# Mutating a minibinder against a Ferrovibrio YciI family protein

The target was a YciI family protein from Ferrovibrio.

Target sequence: MPKPRPVYWIDYQRGPAWPAGQAAPKQALHDHQVYLQRLMENGQLLMAGLFRDAAGGGIAVLDSSDETAARRMMEDDPAVQSGLLQATLRPWQMVFNPAGGTSPFAEDAAS

Starting binder sequence: SPARDELFELFMELSELSRQLAAFLARNPGDEHARRIARQLRDTKTGVYGILFAGSPESAVEAQIPVAREKIREVRRVLRR

The two are predicted to dock like this:
Amino acid sequence: MPKPRPVYWIDYQRGPAWPAGQAAPKQALHDHQVYLQRLMENGQLLMAGLFRDAAGGGIAVLDSSDETAARRMMEDDPAVQSGLLQATLRPWQMVFNPAGGTSPFAEDAAS
Amino acid sequence: SPARDELFELFMELSELSRQLAAFLARNPGDEHARRIARQLRDTKTGVYGILFAGSPESAVEAQIPVAREKIREVRRVLRR
């Protein structure tokens, strides 16, 4: 099996260019969504979504060869470049992954 | 919140209808009414996404629900033509 490597967890929040007390400009938000769609179509976005609670915000998980490439993908997002969203990136290791067959404590749960 | 849960469900419906309307337009490329509705659907979908992403107050969520429902009905009428 290939060596496990991290994926890259991105936390998105409203950025300083988001109008105070106002909805985001629709074209700018759409450009962000198109950017994420393109990453997904290129196999570079594994999942993304919105928090369902009132705190808001979203996450994306990138599959990238290394952290520098993943950070470039995050920074190339037009919403990050404009400051509409702010984003932070953390390398993240999937430890439990039923879709990928990772079951790190199977022996311990089988007793 | 029930209103926020409903708006998320409506967002998912708007997203599915966007796919269906794009397929409809591929089969009917000269349908200018459908093309106008597709642009409006995109605008509504993006607006709903923005309300949800921002963690907007309950009143803003509640106000958006009938807007999303009306667009869904309008798109469904186009798809049945």

Every structure and outcome here was a computational prediction, not an experimental measurement.

## Phe8→Asn + Ala54→Lys

In the starting binder, the first reference, Phe8 on helix 1 lay against target Leu50 and Arg52, and Ala54 on helix 2 against target Trp18. Mutating both made the candidate far inferior in predicted binding. It could not be placed reliably on the target, perhaps because polar side chains had replaced two nonpolar contacts.

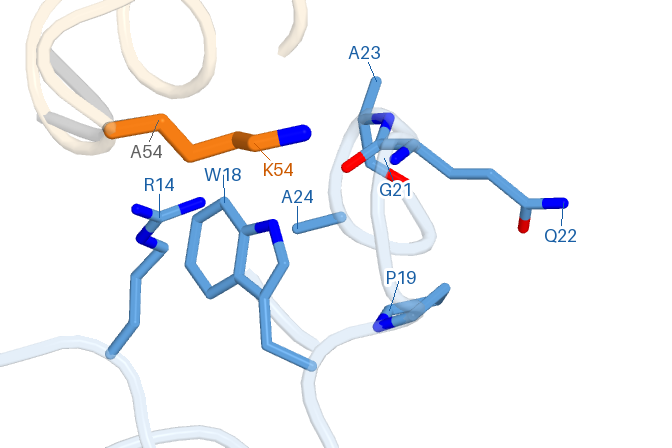
Ala54→Lys laid onto the earlier pose, with the old side chain gray, the new one orange, and target residues including Trp18 blue. These views use one predicted model apiece and draw its polar contacts as dashes; the description keeps to bonds found in a majority of the models.

## Arg4→Lys + Asp43→Leu + Tyr49→Glu + Ala54→Ile

Binder Arg4 touched the target's Ala54, Asp43 grazed target Lys26, Tyr49 covered target Leu29, Gln33 and Leu50, and the binder's Ala54 met target Trp18. This variant greatly reduced modelled binding. No dependable binding mode emerged. A carboxylate between two leucines was a plausible cost, though any of the mutations could have contributed.

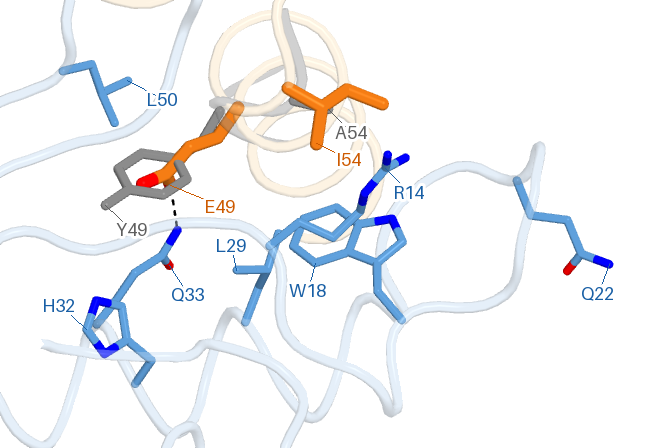
Tyr49→Glu + Ala54→Ile, with target Trp18, Leu29, Gln33 and Leu50.

## Ser15→Ile + Arg42→Ile + Thr46→Ser + Tyr49→His

Binder Ser15 had no lasting contact. On helix 2, Arg42 met target His30, Thr46 met target Lys26, Leu29 and His30, and Tyr49 met target Leu29, Gln33 and Leu50. Adding these mutations was predicted to tighten binding, and the candidate became the reference.

His49 kept tyrosine's partners and added a hydrogen bond to target Gln33, suggesting that imidazole suited this partly polar site. Ile42 still met target His30, Ser46 rested on target Lys26, and Ile15 stayed free. Binder Phe11 also reached target Leu50, and Asp43 formed a salt bridge with target Lys26. No single mutation could be credited.

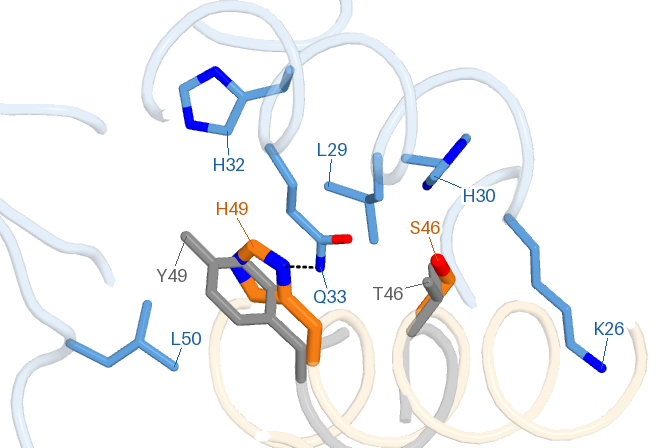
Tyr49→His + Thr46→Ser, with target Lys26, Leu29, Gln33 and Leu50.

## Asp43→Ile + His49→Tyr

Binder Asp43 paired with target Lys26, while His49 hydrogen-bonded to target Gln33. Replacing both left the candidate far inferior to the reference in computed binding, with no trustworthy placement. Isoleucine could not form the salt bridge, and the longer tyrosine probably could not reproduce histidine's hydrogen bond.

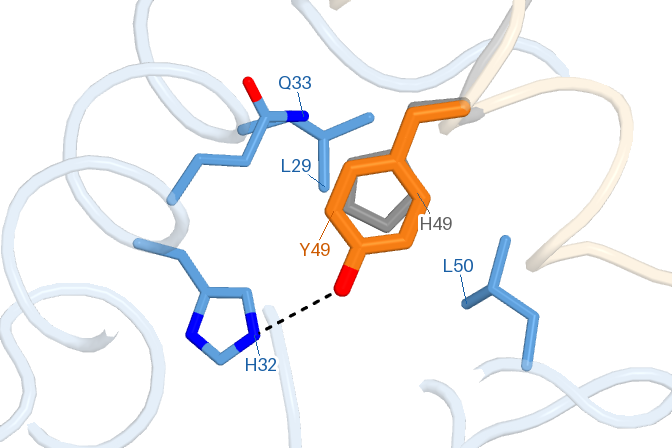
His49→Tyr, with target Leu29, Gln33 and Leu50.

## Phe8→Lys + His49→Phe

Binder Phe8 rested on target Leu50 and Arg52, and His49 on target Leu29, Gln33 and Leu50. The variant sharply reduced predicted binding, and its position on the target was uncertain. Lysine may have been repelled by target Arg52, while phenylalanine's ring offered no hydrogen bond to target Gln33.

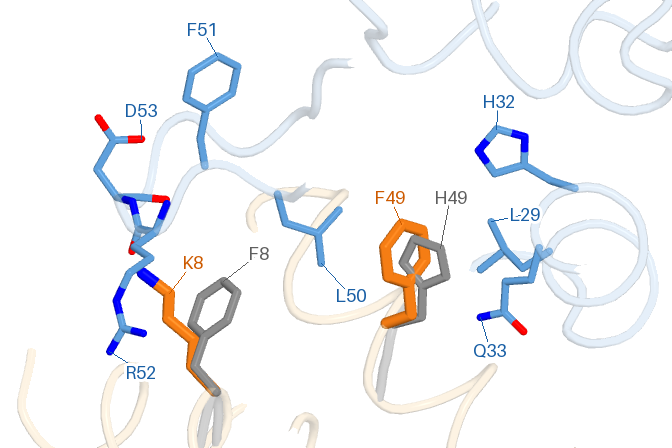
His49→Phe + Phe8→Lys laid onto the earlier pose, with target Gln33, Leu50 and Arg52.

## Glu16→Lys + Phe24→Trp + Ile42→Lys + Thr44→Val

Of these binder residues, only Ile42 consistently touched the target, at His30. With the mutations added, binding was expected to be weaker. Lys42 still met target His30 and the others stayed out of contact, so the contacts did not explain the loss.

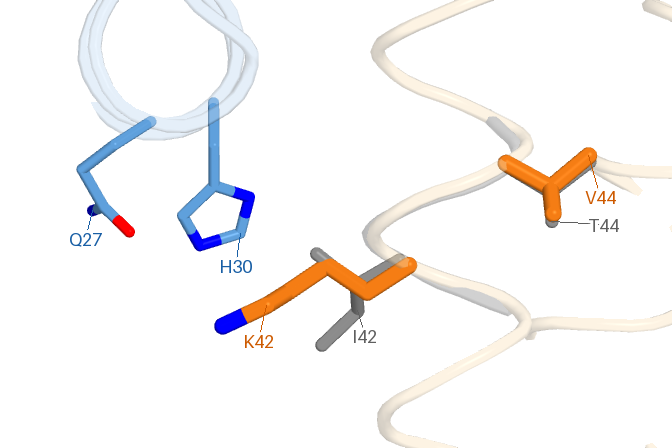
Ile42→Lys + Thr44→Val, with target Gln27 and His30.

## Asp5→Glu + Ile42→Gln

Binder Asp5 formed a salt bridge with target Arg52, and Ile42 leaned on target His30. The pair of mutations made the binder inferior in predicted affinity.

Glu5 only brushed target Arg52. Gln42 hydrogen-bonded to target His30 and Gln33, but binder His49 lost target Leu29. The new hydrogen bonds apparently did not repay the lost salt bridge and packing, as often happens when water competes for exposed polar groups.

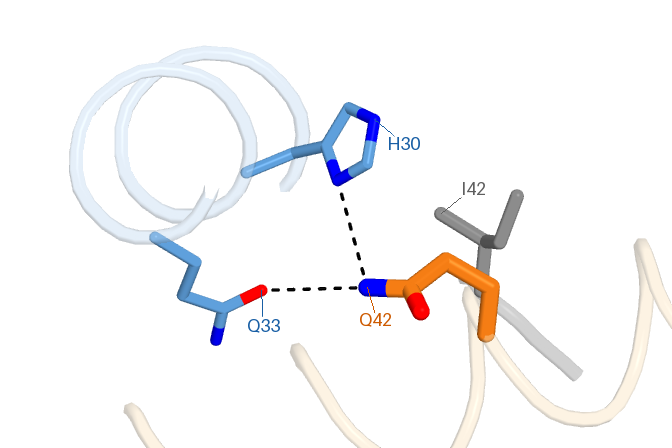
Ile42→Gln, with target His30 and Gln33.

## Ser18→Tyr + Ser56→Glu

Neither binder Ser18 on helix 1 nor Ser56 in the loop after helix 2 held a target contact. This variant improved modelled binding and became the reference.

Tyr18 reached target His30, whereas Glu56 only skimmed target Gln22. New hydrogen bonds joined binder Lys45 to target His30, and binder Arg4 to the backbone of target Arg52 and Asp53. The aromatic ring plausibly widened the interface, although it was not tested alone.

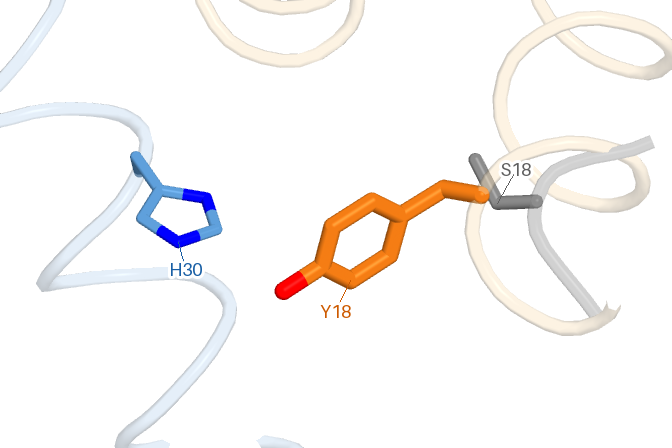
Ser18→Tyr, with target His30.

## Ile15→Ser + Tyr18→Ser + Ile42→Arg + His49→Tyr

Binder Ile15 had no regular partner, Tyr18 and Ile42 both touched target His30, and His49 engaged target Leu29, Gln33 and Leu50. Restoring the starting residues was predicted to make binding much weaker.

Arg42 kept target His30, but Ser18 did not. Tyr49 lost target Leu29 and the hydrogen bond to target Gln33, and binder Lys45 lost its bonds to target His30 and Gln33. The contacts around this target helix seemed to depend on one another.

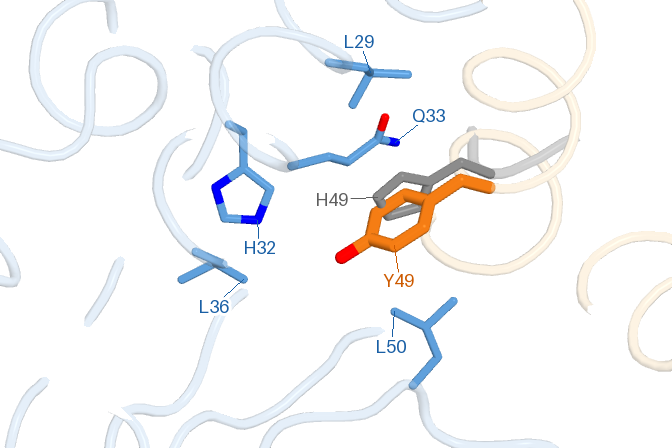
His49→Tyr, with target Leu29, Gln33 and Leu50.

## Met12→Pro

Binder Met12 sat in helix 1 without a persistent target contact. Proline made the candidate superior in predicted binding and was carried forward.

Pro12 did not engage the target either. However, binder Phe8 gained target Phe51, and binder Ile15 and Lys45 settled against target Gln33. Binder His49 lost its packing there, and Arg4 lost its hydrogen bonds to the target backbone. Proline usually distorts helices, so it may have acted by repositioning its neighbours.

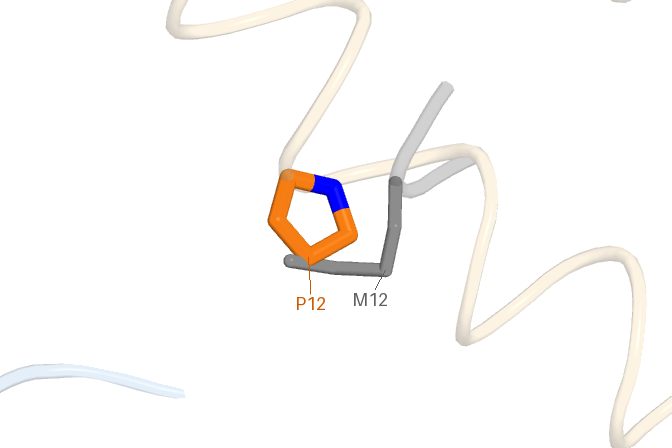
Met12→Pro, with no target residue near enough to be drawn.

## Lys45→Ser

Binder Lys45 on helix 2 hydrogen-bonded to target His30 and Gln33 and lay against the latter. Serine greatly reduced computed binding. It still bonded to target Gln33 but no longer to His30, and binder Tyr18 also lost that histidine. Serine was probably too short to bridge the two target residues.

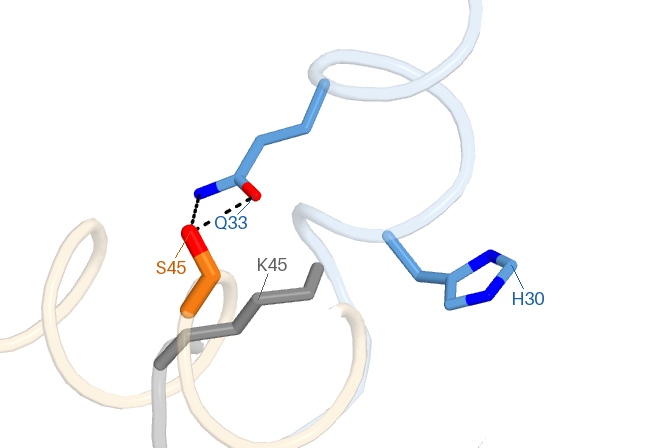
Lys45→Ser, with target His30 and Gln33.

## Ala38→Glu + Glu58→Asp + Lys71→Val + Arg73→Ala

Binder Ala38 on helix 2 and the other three residues on helix 3 all lacked stable target contacts. Adding the mutations was expected to tighten binding, and all four entered the reference. None of the new side chains engaged the target. Binder Ser46 shifted its packing from target Lys26 to Leu29 and lost a hydrogen bond to the backbone of target His30. These changes did not clearly explain the gain.

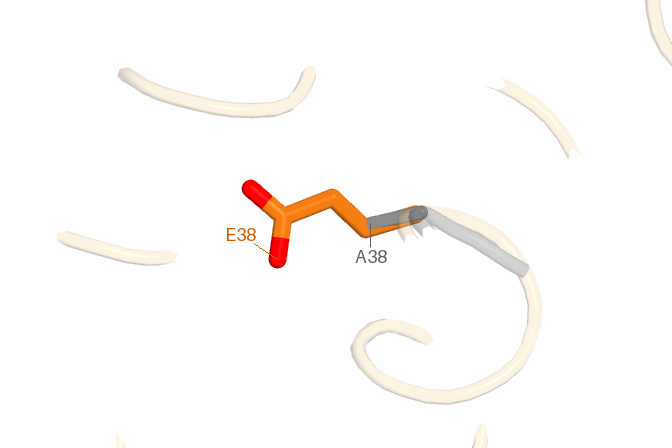
Ala38→Glu, with no target residue close enough to show.

## Phe53→Tyr

Binder Phe53 nestled among target Tyr12, Gln13, Arg14, Trp18, Leu50, Gly57 and Leu85, and its backbone hydrogen-bonded to that of Gly57. Tyrosine made the binder far inferior in modelled affinity.

The ring kept the same neighbours and gained a hydrogen bond to the backbone of target Tyr12, but the bond to target Gly57 disappeared. Accommodating the extra hydroxyl probably displaced the residue in a snug pocket.

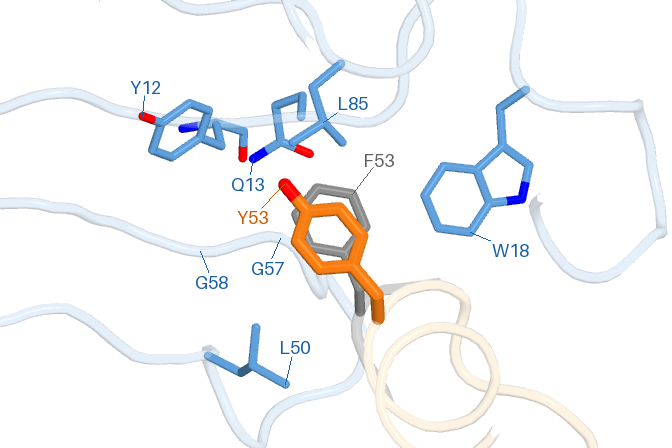
Phe53→Tyr, with target Tyr12, Trp18, Gly57 and Leu85.

## Phe53→Gln

This candidate replaced the same pocket-filling binder ring with a flexible amide. The change reduced predicted binding, though less severely than tyrosine had. Gln53 retained the backbone bond and touched target Trp18, Gly57 and Leu85, but lost the rest of the pocket. Together, the two variants suggested that both filling the pocket and preserving the backbone pairing mattered.

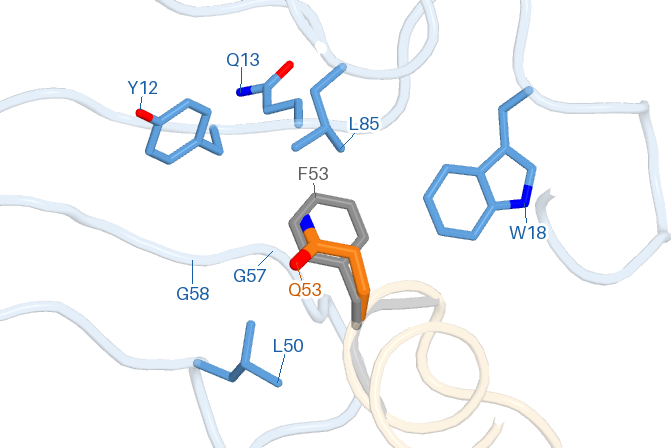
Phe53→Gln, with target Trp18, Leu50, Gly57 and Leu85.

## Ile15→Gln + Ser46→Asn + Gly50→Tyr + Glu56→Phe

Binder Ile15 touched target Gln33, and Ser46 hydrogen-bonded to the backbone of target Lys26, Ala28 and Leu29. Binder Gly50 grazed target Trp18 and Leu29, and Glu56 met target Ala23. With these mutations, binding was predicted to be much weaker, and no reliable complex emerged. Larger side chains at binder positions 46 and 50 may have kept helix 2 from approaching closely.

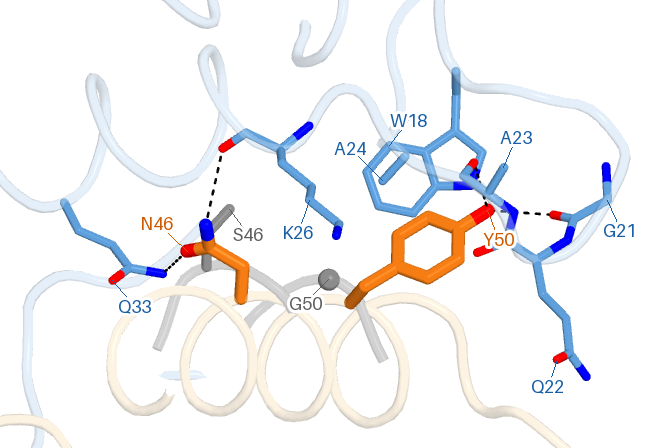
Ser46→Asn + Gly50→Tyr, with target Trp18, Ala23, Lys26 and Gln33.

## Lys45→Leu

Binder Lys45 linked target His30 and Gln33 through hydrogen bonds. Leucine left the candidate far inferior in expected binding. It lay against target Gln33 but made none of those bonds, and binder Ile15 lost that glutamine. As with serine, the link to target His30 was gone, suggesting that the position needed both reach and a polar tip.

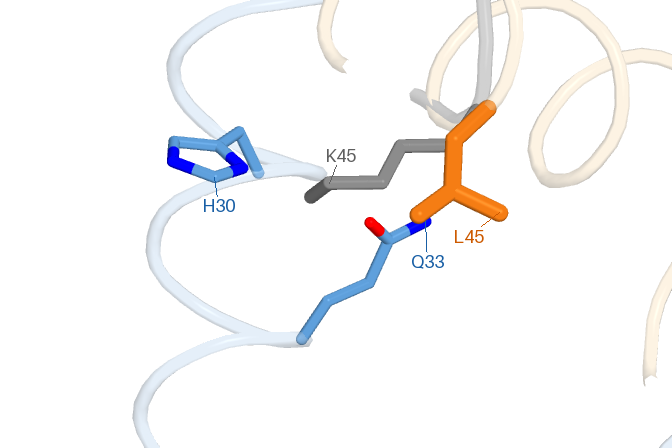
Lys45→Leu, with target His30 and Gln33.

## His49→Asp + Gly50→Trp

Binder His49 touched target Leu29 and Leu50 and bonded to Gln33, while binder Gly50 skimmed target Trp18 and Leu29. The variant reduced modelled binding.

Asp49 kept the hydrogen bond but lost both leucines. Trp50 spread over target Trp18, Pro19, Ala24, Pro25 and Leu29, so a large residue could be accommodated there. The lost packing or the new charge at position 49 may have outweighed any benefit.

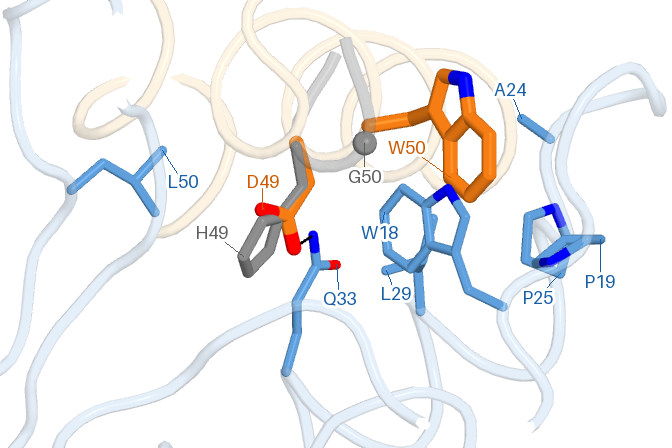
Gly50→Trp + His49→Asp, with target Trp18, Pro25, Leu29 and Gln33.

## The final design

The best design was the reference established by Ala38→Glu + Glu58→Asp + Lys71→Val + Arg73→Ala. It also carried Met12→Pro + Ser15→Ile + Ser18→Tyr + Arg42→Ile + Thr46→Ser + Tyr49→His + Ser56→Glu. Its interface was modelled with confidence, and its predicted binding was far better than that of the starting binder.

Final binder sequence: SPARDELFELFPELIELYRQLAAFLARNPGDEHARRIERQLIDTKSGVHGILFAGEPDSAVEAQIPVAREVIAEVRRVLRR

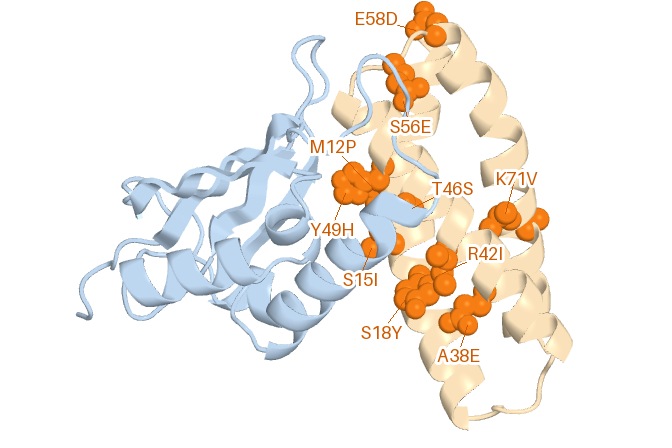
The final complex, with the target pale blue, the binder pale orange, and side chains that differ from the start as orange spheres.

## What the predictions favored

Single mutations gave the clearest evidence for two binder anchors. Position 53 favored phenylalanine, filling the pocket around target Trp18 while pairing with the backbone of target Gly57. Position 45 favored lysine, bridging target His30 and Gln33. Proline at binder position 12 also helped, apparently indirectly.

Combined mutations pointed, less certainly, to histidine at binder position 49 for packing plus hydrogen bonding, a small serine at 46 against the target backbone, and Tyr18 and Ile42 beside target His30. They also supported keeping binder Phe8 on target Leu50 and binder Asp5 paired with target Arg52.

The predictions disfavored tyrosine or glutamine at binder position 53 and short or purely nonpolar side chains at 45. Candidates with polar residues at 8, or with acids or larger aromatic rings at 49, also fared poorly.